Mutating a minibinder against cingulin

The target is cingulin from Lactococcus chungangensis.

Target sequence: MVNRDKSADERFQYNVKIQHHEQQMDEFSHDFCRYLEQLSRTRDTLRRNFESEMSLREESRDRNAKYDSALEETQYHFRQRLRLFDEQLETGEHLRHKAMHQLDDEREQLLKERNSLPWE

Starting binder: EDEDEDEDEDEIDEEFKDIEKQLEENKEEVEEEKLDPEESDISSQQIGEMKMLIKQFKSAKLSKKIKKLIKTILKNSKKILKELMQ

Here is the predicted structure of the unmutated complex.
């Protein structure tokens, strides 16, 4: 009579799974935050470059309405580019939050399964 | 939310492969076309961060639900890269 607790191996396997899951949560959170930070820096760089270009064009602006129409089209296209970054940042923050919540729910489920194992 | 999608892991894995292929192509294109230095720097940094994120998602063995939640962010990342390369 060697193994009194038939759940001992299953309980140990759950503990290993839980430890790996917690490591995955930490790595995911760190890497996802890095991605969003880089995306934000990229957006800020694009905005600064556009503002500098517009400032240079305004200094040489001595023109009729045709020049203004081309400038408006350029500004419109830039705002569309910038909106893609803003939307990605907003969506990314929401998805990061949801993903971490789901990862935590999965951790909790593993704990419940481990804790429900019979002791005999 | 119950009806999501036992087959989505294969789709997500294929999207990761497609994004990786595009990142390789875009990196070579940036280096060859000799874009403005600032645009090249921005593109290279963004490409690098996306490669790191994709590697983490693939190696982390995320659940199918988690992969679905980030699928939108990865699809939008492809669109953003296309805007950076234009």
């Amino acid at each position: 009579m060697v193994n009194r607790d038939k759940s001992a191996d299953e309980r140990f396997q759950y503990n290993v799974k839980i430890q790996h899951h917690e490591q995955q949560m930490d790595e995911f959170s760190h890497d996802f935050c890095r991605y969003l930070e880089q995306l934000s820096r990229t957006r800020d760089t694009l905005r600064r470059n556009f503002e500098s270009e517009m400032s240079l064009r305004e200094e040489s602006r001595d023109r009729n309405a045709k020049y203004d129409s081309a400038l408006e089209e350029t500004q419109y296209h830039f705002r569309q580019r910038l909106r893609l970054f803003d939307e990605q940042l907003e969506t990314g923050e929401h998805l990061r939050h949801k993903a971490m919540h789901q990862l935590d729910d999965e951790r909790e489920q593993l704990l419940k399964e481990r804790n429900s194992l019979p002791w005999e | 939310e119950d009806e999501d999608e036992d087959e989505d892991e294969d789709e997500i894995d294929e999207e990761f492969k497609d994004i990786e292929k595009q990142l390789e192509e875009n990196k070579e294109e940036v280096e060859e076309e000799k874009l403005d230095p600032e645009e090249s720097d921005i593109s290279s940094q963004q490409i690098g961060e996306m490669k790191m994120l994709i590697k983490q998602f693939k190696s982390a063995k995320l659940s199918k639900k988690i992969k679905k939640l980030i699928k939108t962010i990865l699809k939008n990342s492809k669109k953003i890269l296309k805007e950076l390369m234009q």

Nothing here comes from an experiment: the structures and binding outcomes are all computed predictions.

1. Leu53Phe/Ser63Gln/Leu84His changes two binder leucines that rest on target Tyr35 and Phe85, and a loop serine that hydrogen-bonds to target Glu106. Compared with the starting design, our incumbent, this variant shows a large loss of predicted affinity. It has no reliable modelled pose, so the blame can't be assigned.

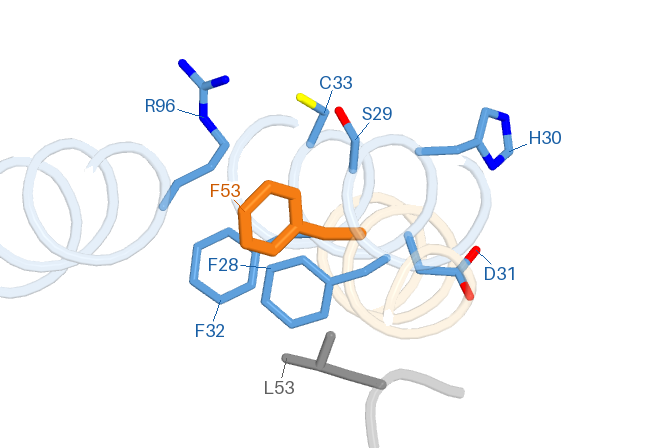
Leu53Phe overlaid on the earlier pose near target Phe28, Asp31 and Phe32, with the old side chain gray, the new one orange and target residues blue. Throughout, dashed lines are the polar contacts of just the one model drawn; only those that persist from model to model count as bonds in the text.

2. Phe57Tyr/Lys65Ile/Leu84Ala replaces residues that touch, respectively, the target's Phe28/Phe32 pair, Gln102 and Phe85. Predicted verdict: a loss. The binder's placement is again uncertain. A hydroxyl among aromatic rings or a shortened hydrophobic side chain could be costly, but neither is tested alone.

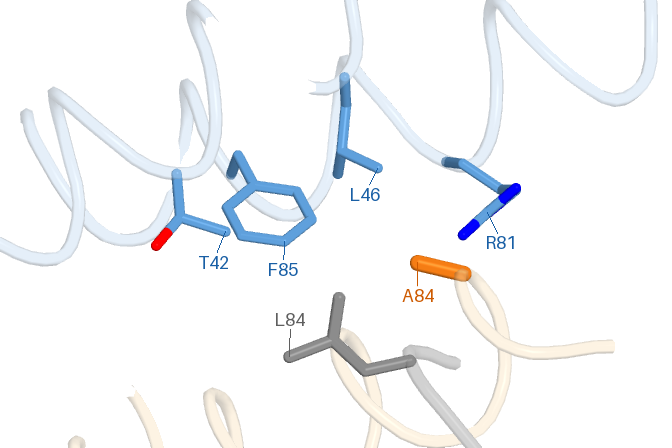
Leu84Ala overlaid on the earlier pose, with target Leu46, Arg81 and Phe85.

3. Ala60Asn/Ile66Ser alters a loop alanine with a backbone hydrogen bond to target Gln24, and a helix 4 isoleucine nestled against target Ala99, Gln102 and Leu103. With these mutations, the target should be bound less well than by the incumbent. No dependable pose emerges, though serine is plausibly too small and polar for the isoleucine's job.

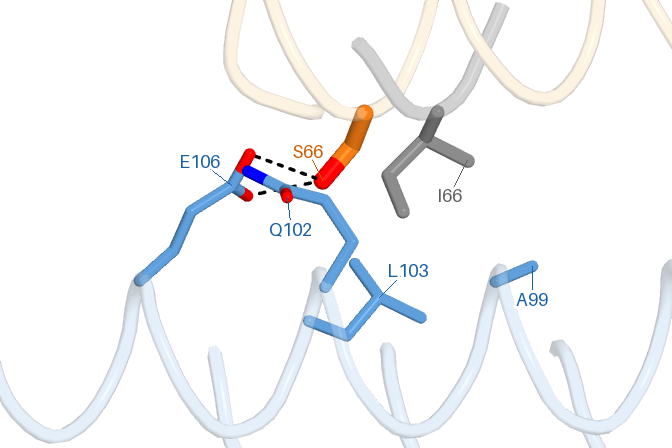
Ile66Ser with target Ala99, Gln102 and Leu103.

4. Asn76Gly removes a helix 4 side chain that leans on target Gln88 and hydrogen-bonds to it. The variant is predicted to bind more strongly and becomes the incumbent. Gly76 only grazes Gln88. Binder Gln45, Glu49 and Leu69 gain packing on target Gln38, Tyr35 and Ala99, while binder Gln56 leaves target Asp31 and binder Phe57 leaves the phenylalanine pair. The binder may be settling differently, but the contacts don't clearly explain the gain, and glycine usually destabilizes helices.

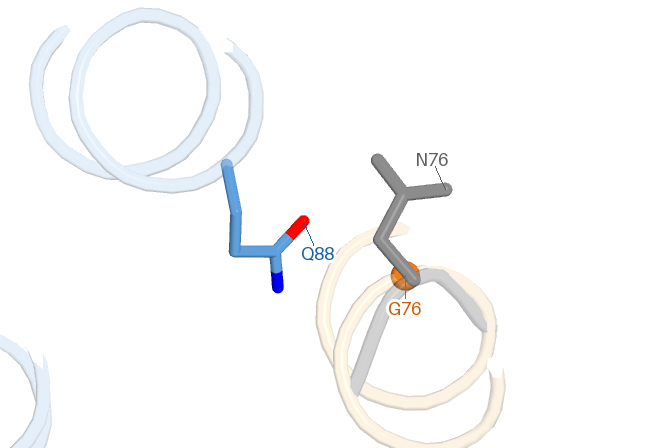
Asn76Gly beside target Gln88.

5. Ile80Leu reshapes a helix 4 residue lying against target Leu84, Phe85 and Gln88. It is predicted to roughly preserve affinity and isn't kept. Leucine touches the same residues, which suggests this patch accepts either branching pattern.

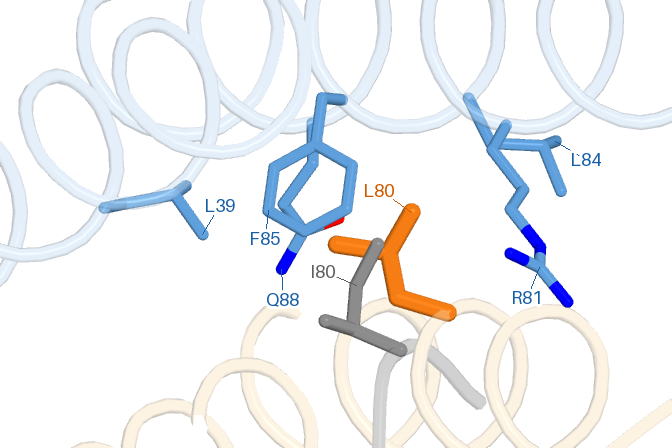
Ile80Leu with target Leu84, Phe85 and Gln88.

6. Ile66Leu/Leu84Asp changes the binder's contacts with the target's Ala99/Gln102/Leu103 patch and with its Phe85. So here's the deal: predicted binding is far worse. There is no trustworthy pose to inspect, but putting a carboxylate against a phenyl ring would likely strip away its water with little in return.

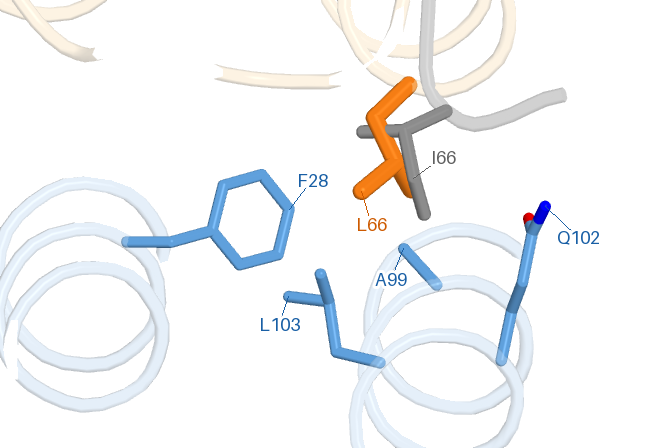
Ile66Leu with target Phe28, Ala99, Gln102 and Leu103.

7. Glu39Arg/Ser63Lys replaces a glutamate salt-bridged to target Arg81 and the serine bonded to target Glu106. Against the incumbent, this binder shows a loss of computed affinity. Lys63 forms a salt bridge with Glu106, but Arg39 finds no lasting partner, and binder Gln45 lets go of target Gln38. Reversing the charge beside Arg81 may cost more than the new bridge returns.

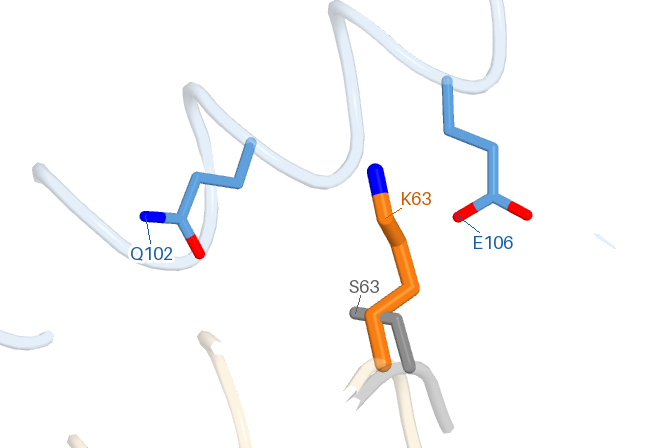
Ser63Lys with target Gln102 and Glu106.

8. Leu53Ala/Ser63Arg/Ile73Ser changes that serine again, plus two residues that both sit on target Phe32 and Tyr35. Binder Ile73 also contacts target Gln88. Predicted verdict: a heavy loss. The complex can't be modelled with confidence, but trimming both hydrophobic side chains probably leaves those central rings poorly covered.

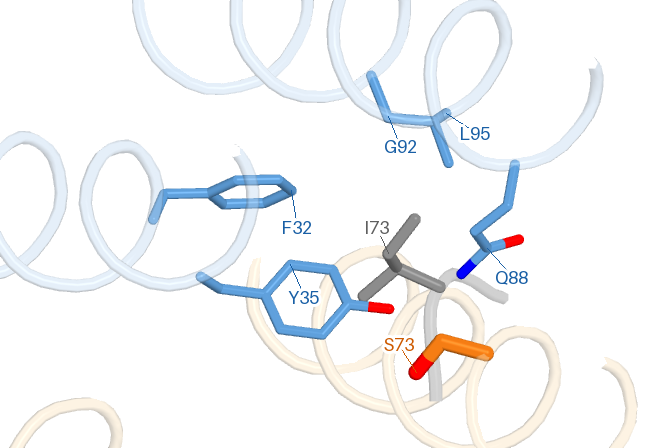
Ile73Ser overlaid on the earlier pose, with target Phe32, Tyr35 and Gln88.

9. In Met52Glu/Gln56Tyr/Leu84Trp, the old methionine skims target Asp31 and Arg34, the glutamine touches target Glu27, and the leucine meets target Phe85. After these mutations, the target is expected to be bound less well. Tyr56 reaches target Phe28 and the backbone of Gln24, but Glu52 holds nothing steadily and Trp84 merely brushes target Arg81. Binder Ile73 and Ser77 also lose their packing on target Tyr35, which may outweigh what Tyr56 adds.

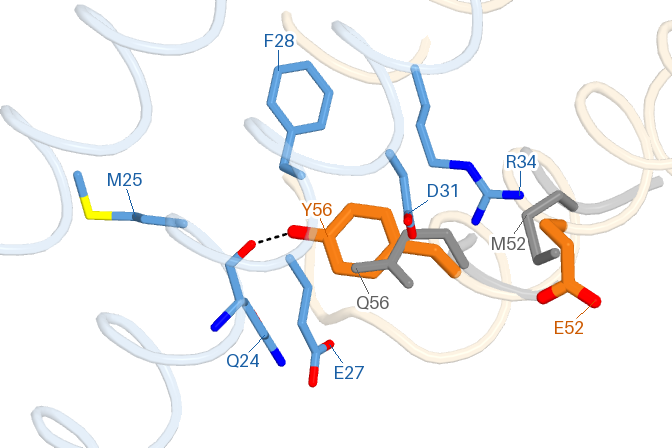
Gln56Tyr and Met52Glu with target Gln24, Phe28, Asp31 and Arg34.

10. Ile66Val shortens the side chain on target Ala99, Gln102 and Leu103. The variant is predicted to bind about as strongly, so the incumbent stays. Valine gives up Ala99 but keeps the others, and binder Ile73 picks up target Leu95. Like isoleucine, valine branches at the beta carbon, which may be the shape this site needs.

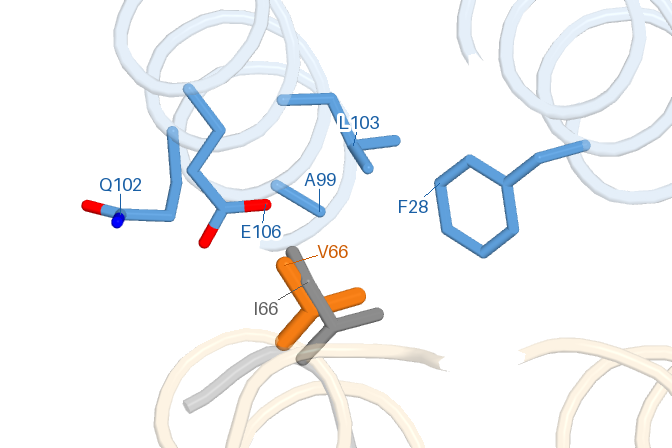
Ile66Val with target Ala99, Gln102 and Leu103.

11. Leu62Tyr/Leu69Ile/Leu84Gly replaces leucines that, in order, graze target Gln24, lie on target Lys98 and Ala99, and meet target Phe85. The set is predicted to leave affinity about level and is dropped. Tyr62 settles on target Gln24 and Phe28, Ile69 adds target Leu95, and Gly84 loses Phe85. Either the new packing compensates, or binder Leu84 matters less than the earlier losses imply.

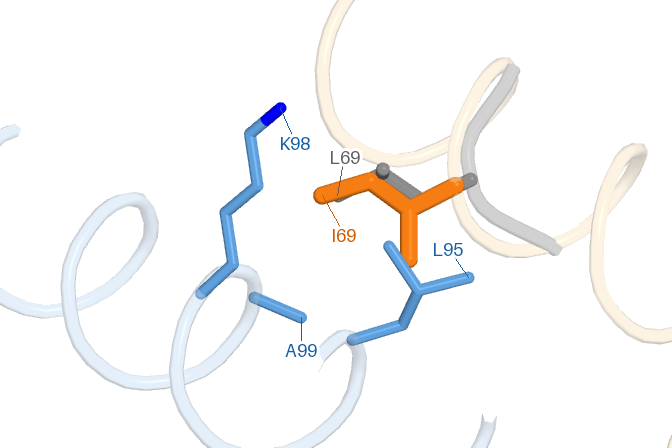
Leu69Ile with target Leu95, Lys98 and Ala99.

12. Glu83Arg flips the charge of a helix 4 residue resting on target Arg81 and Leu84. Here the prediction is much the same binding, and the incumbent stands. Arg83 keeps target Leu84 and trades Arg81 for Gln80, so charge seems to matter little at this position.

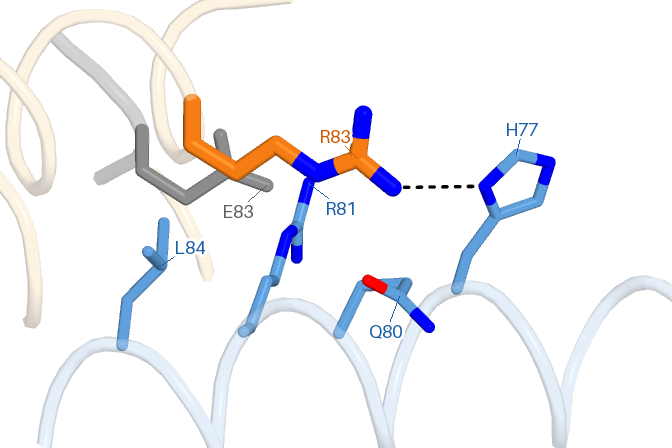
Glu83Arg with target Gln80, Arg81 and Leu84.

13. Gln45Leu/Gln46Ile/Ile66Leu replaces a glutamine hydrogen-bonded to target Gln38, its neighbor in loose contact around target Leu39 and Thr42, and the isoleucine on the Ala99 patch. Relative to the incumbent, the binder loses predicted affinity. Leu45 touches Gln38 without the bond, and Ile46 reaches target Phe85. Leu66 keeps only Ala99, and binder Ser63 loses target Glu106. That fits a preference for beta branching at 66, though the other mutations may contribute.

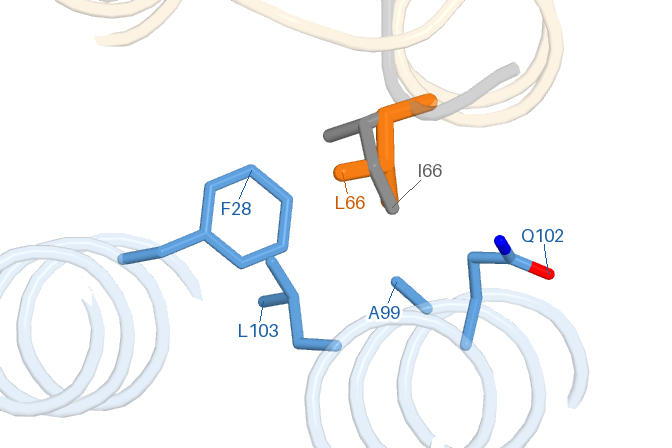
Ile66Leu alongside target Ala99, Gln102 and Leu103.

14. Glu49Ile/Gln56Met changes two helix 3 residues. The glutamate forms a salt bridge with target Arg34 and lies along Tyr35 and Gln38, while the glutamine touches target Glu27. Predicted verdict: a large gain, and a new incumbent. Ile49 fits against target Tyr35, Gln38 and Leu39, and Met56 against target Asp31 and Phe32. Binder Gln45 moves its hydrogen bond to target Thr42. Covering this largely hydrophobic face seems worth more than the salt bridge, though the credit can't be split between the mutations.

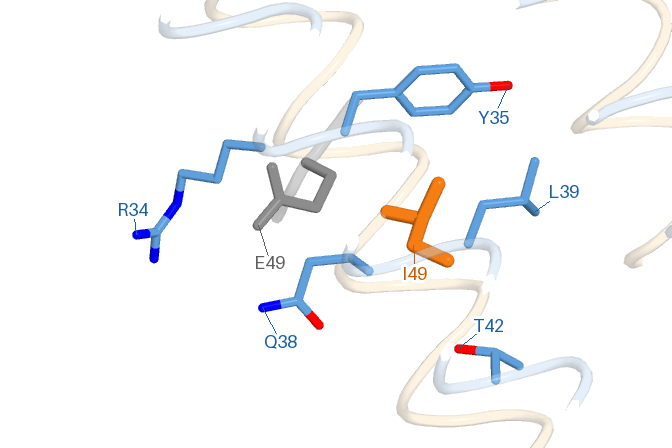
Glu49Ile with target Arg34, Tyr35, Gln38 and Leu39.

15. Glu38Arg/Met52Asp/Ser63Asn alters a glutamate on target Asn49, a methionine now lying on target Arg34, Tyr35 and Gln38, and the serine bonded to target Glu106. The target is expected to be bound about as well as before, so none is kept. Arg38 and Asn63 retain their partners, while Asp52 swaps packing for a hydrogen bond to Gln38, perhaps an even trade.

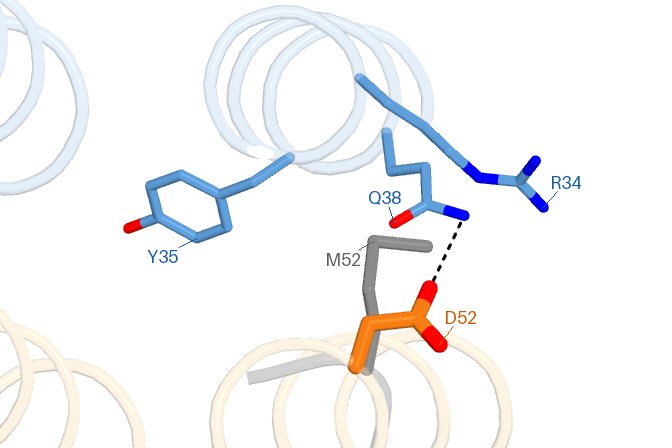
Met52Asp with target Arg34, Tyr35 and Gln38.

16. Leu35Gly/Lys51Glu/Met52Ile changes the same methionine, plus a loop leucine and a helix 3 lysine that have no consistent target contact. The variant is predicted to bind more strongly and takes over as incumbent. Gly35 and Glu51 stay out of steady contact, and Ile52 keeps target Arg34 and Tyr35. Binder Ile49 gains target Thr42, and binder Lys55 forms a salt bridge with target Asp31, albeit near the positive Arg34. The benefit may be indirect, and no single mutation can claim it.

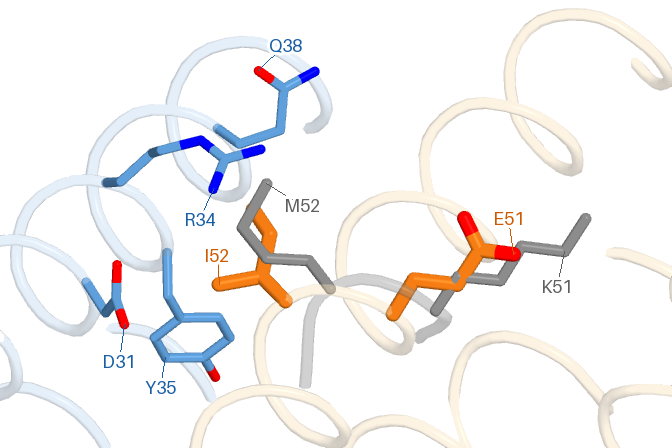
Met52Ile and Lys51Glu with target Asp31, Arg34 and Tyr35.

The best design overall carries Leu35Gly/Glu49Ile/Lys51Glu/Met52Ile/Gln56Met/Asn76Gly. It is predicted to bind far better than the start, with a confidently modelled interface.

Final binder: EDEDEDEDEDEIDEEFKDIEKQLEENKEEVEEEKGDPEESDISSQQIGIMEILIKMFKSAKLSKKIKKLIKTILKGSKKILKELMQ

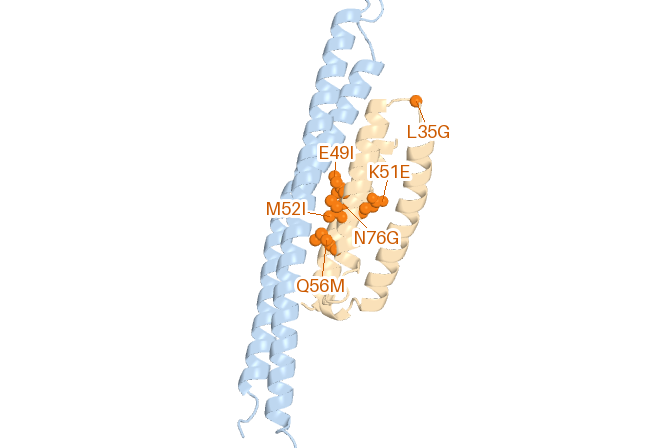
The final complex, with the target pale blue, the binder pale orange and side chains that differ from the start as orange spheres.

So what does this target want? The predictions chiefly favor hydrophobic cover for its Phe28, Phe32, Tyr35 and Leu39, supplied by binder Ile49, Ile52, Leu53 and Met56 on helix 3 and Ile70 and Ile73 on helix 4. They also favor isoleucine or valine at binder position 66, isoleucine or leucine at 80, and glycine over asparagine at 76. Around that core, the preferred design pairs binder Glu39 with target Arg81, Gln45 with target Thr42, Lys55 with target Asp31, and a small polar residue at 63 with target Glu106.

The warnings are less certain, because they all come from combined mutations. The predictions lean against shrinking binder Leu53 or Ile73, and against phenylalanine at 53, serine or leucine at 66, arginine at 39 and long side chains at 63. Leucine remains the safest choice at binder position 84, where aspartate and histidine both appear in large predicted losses.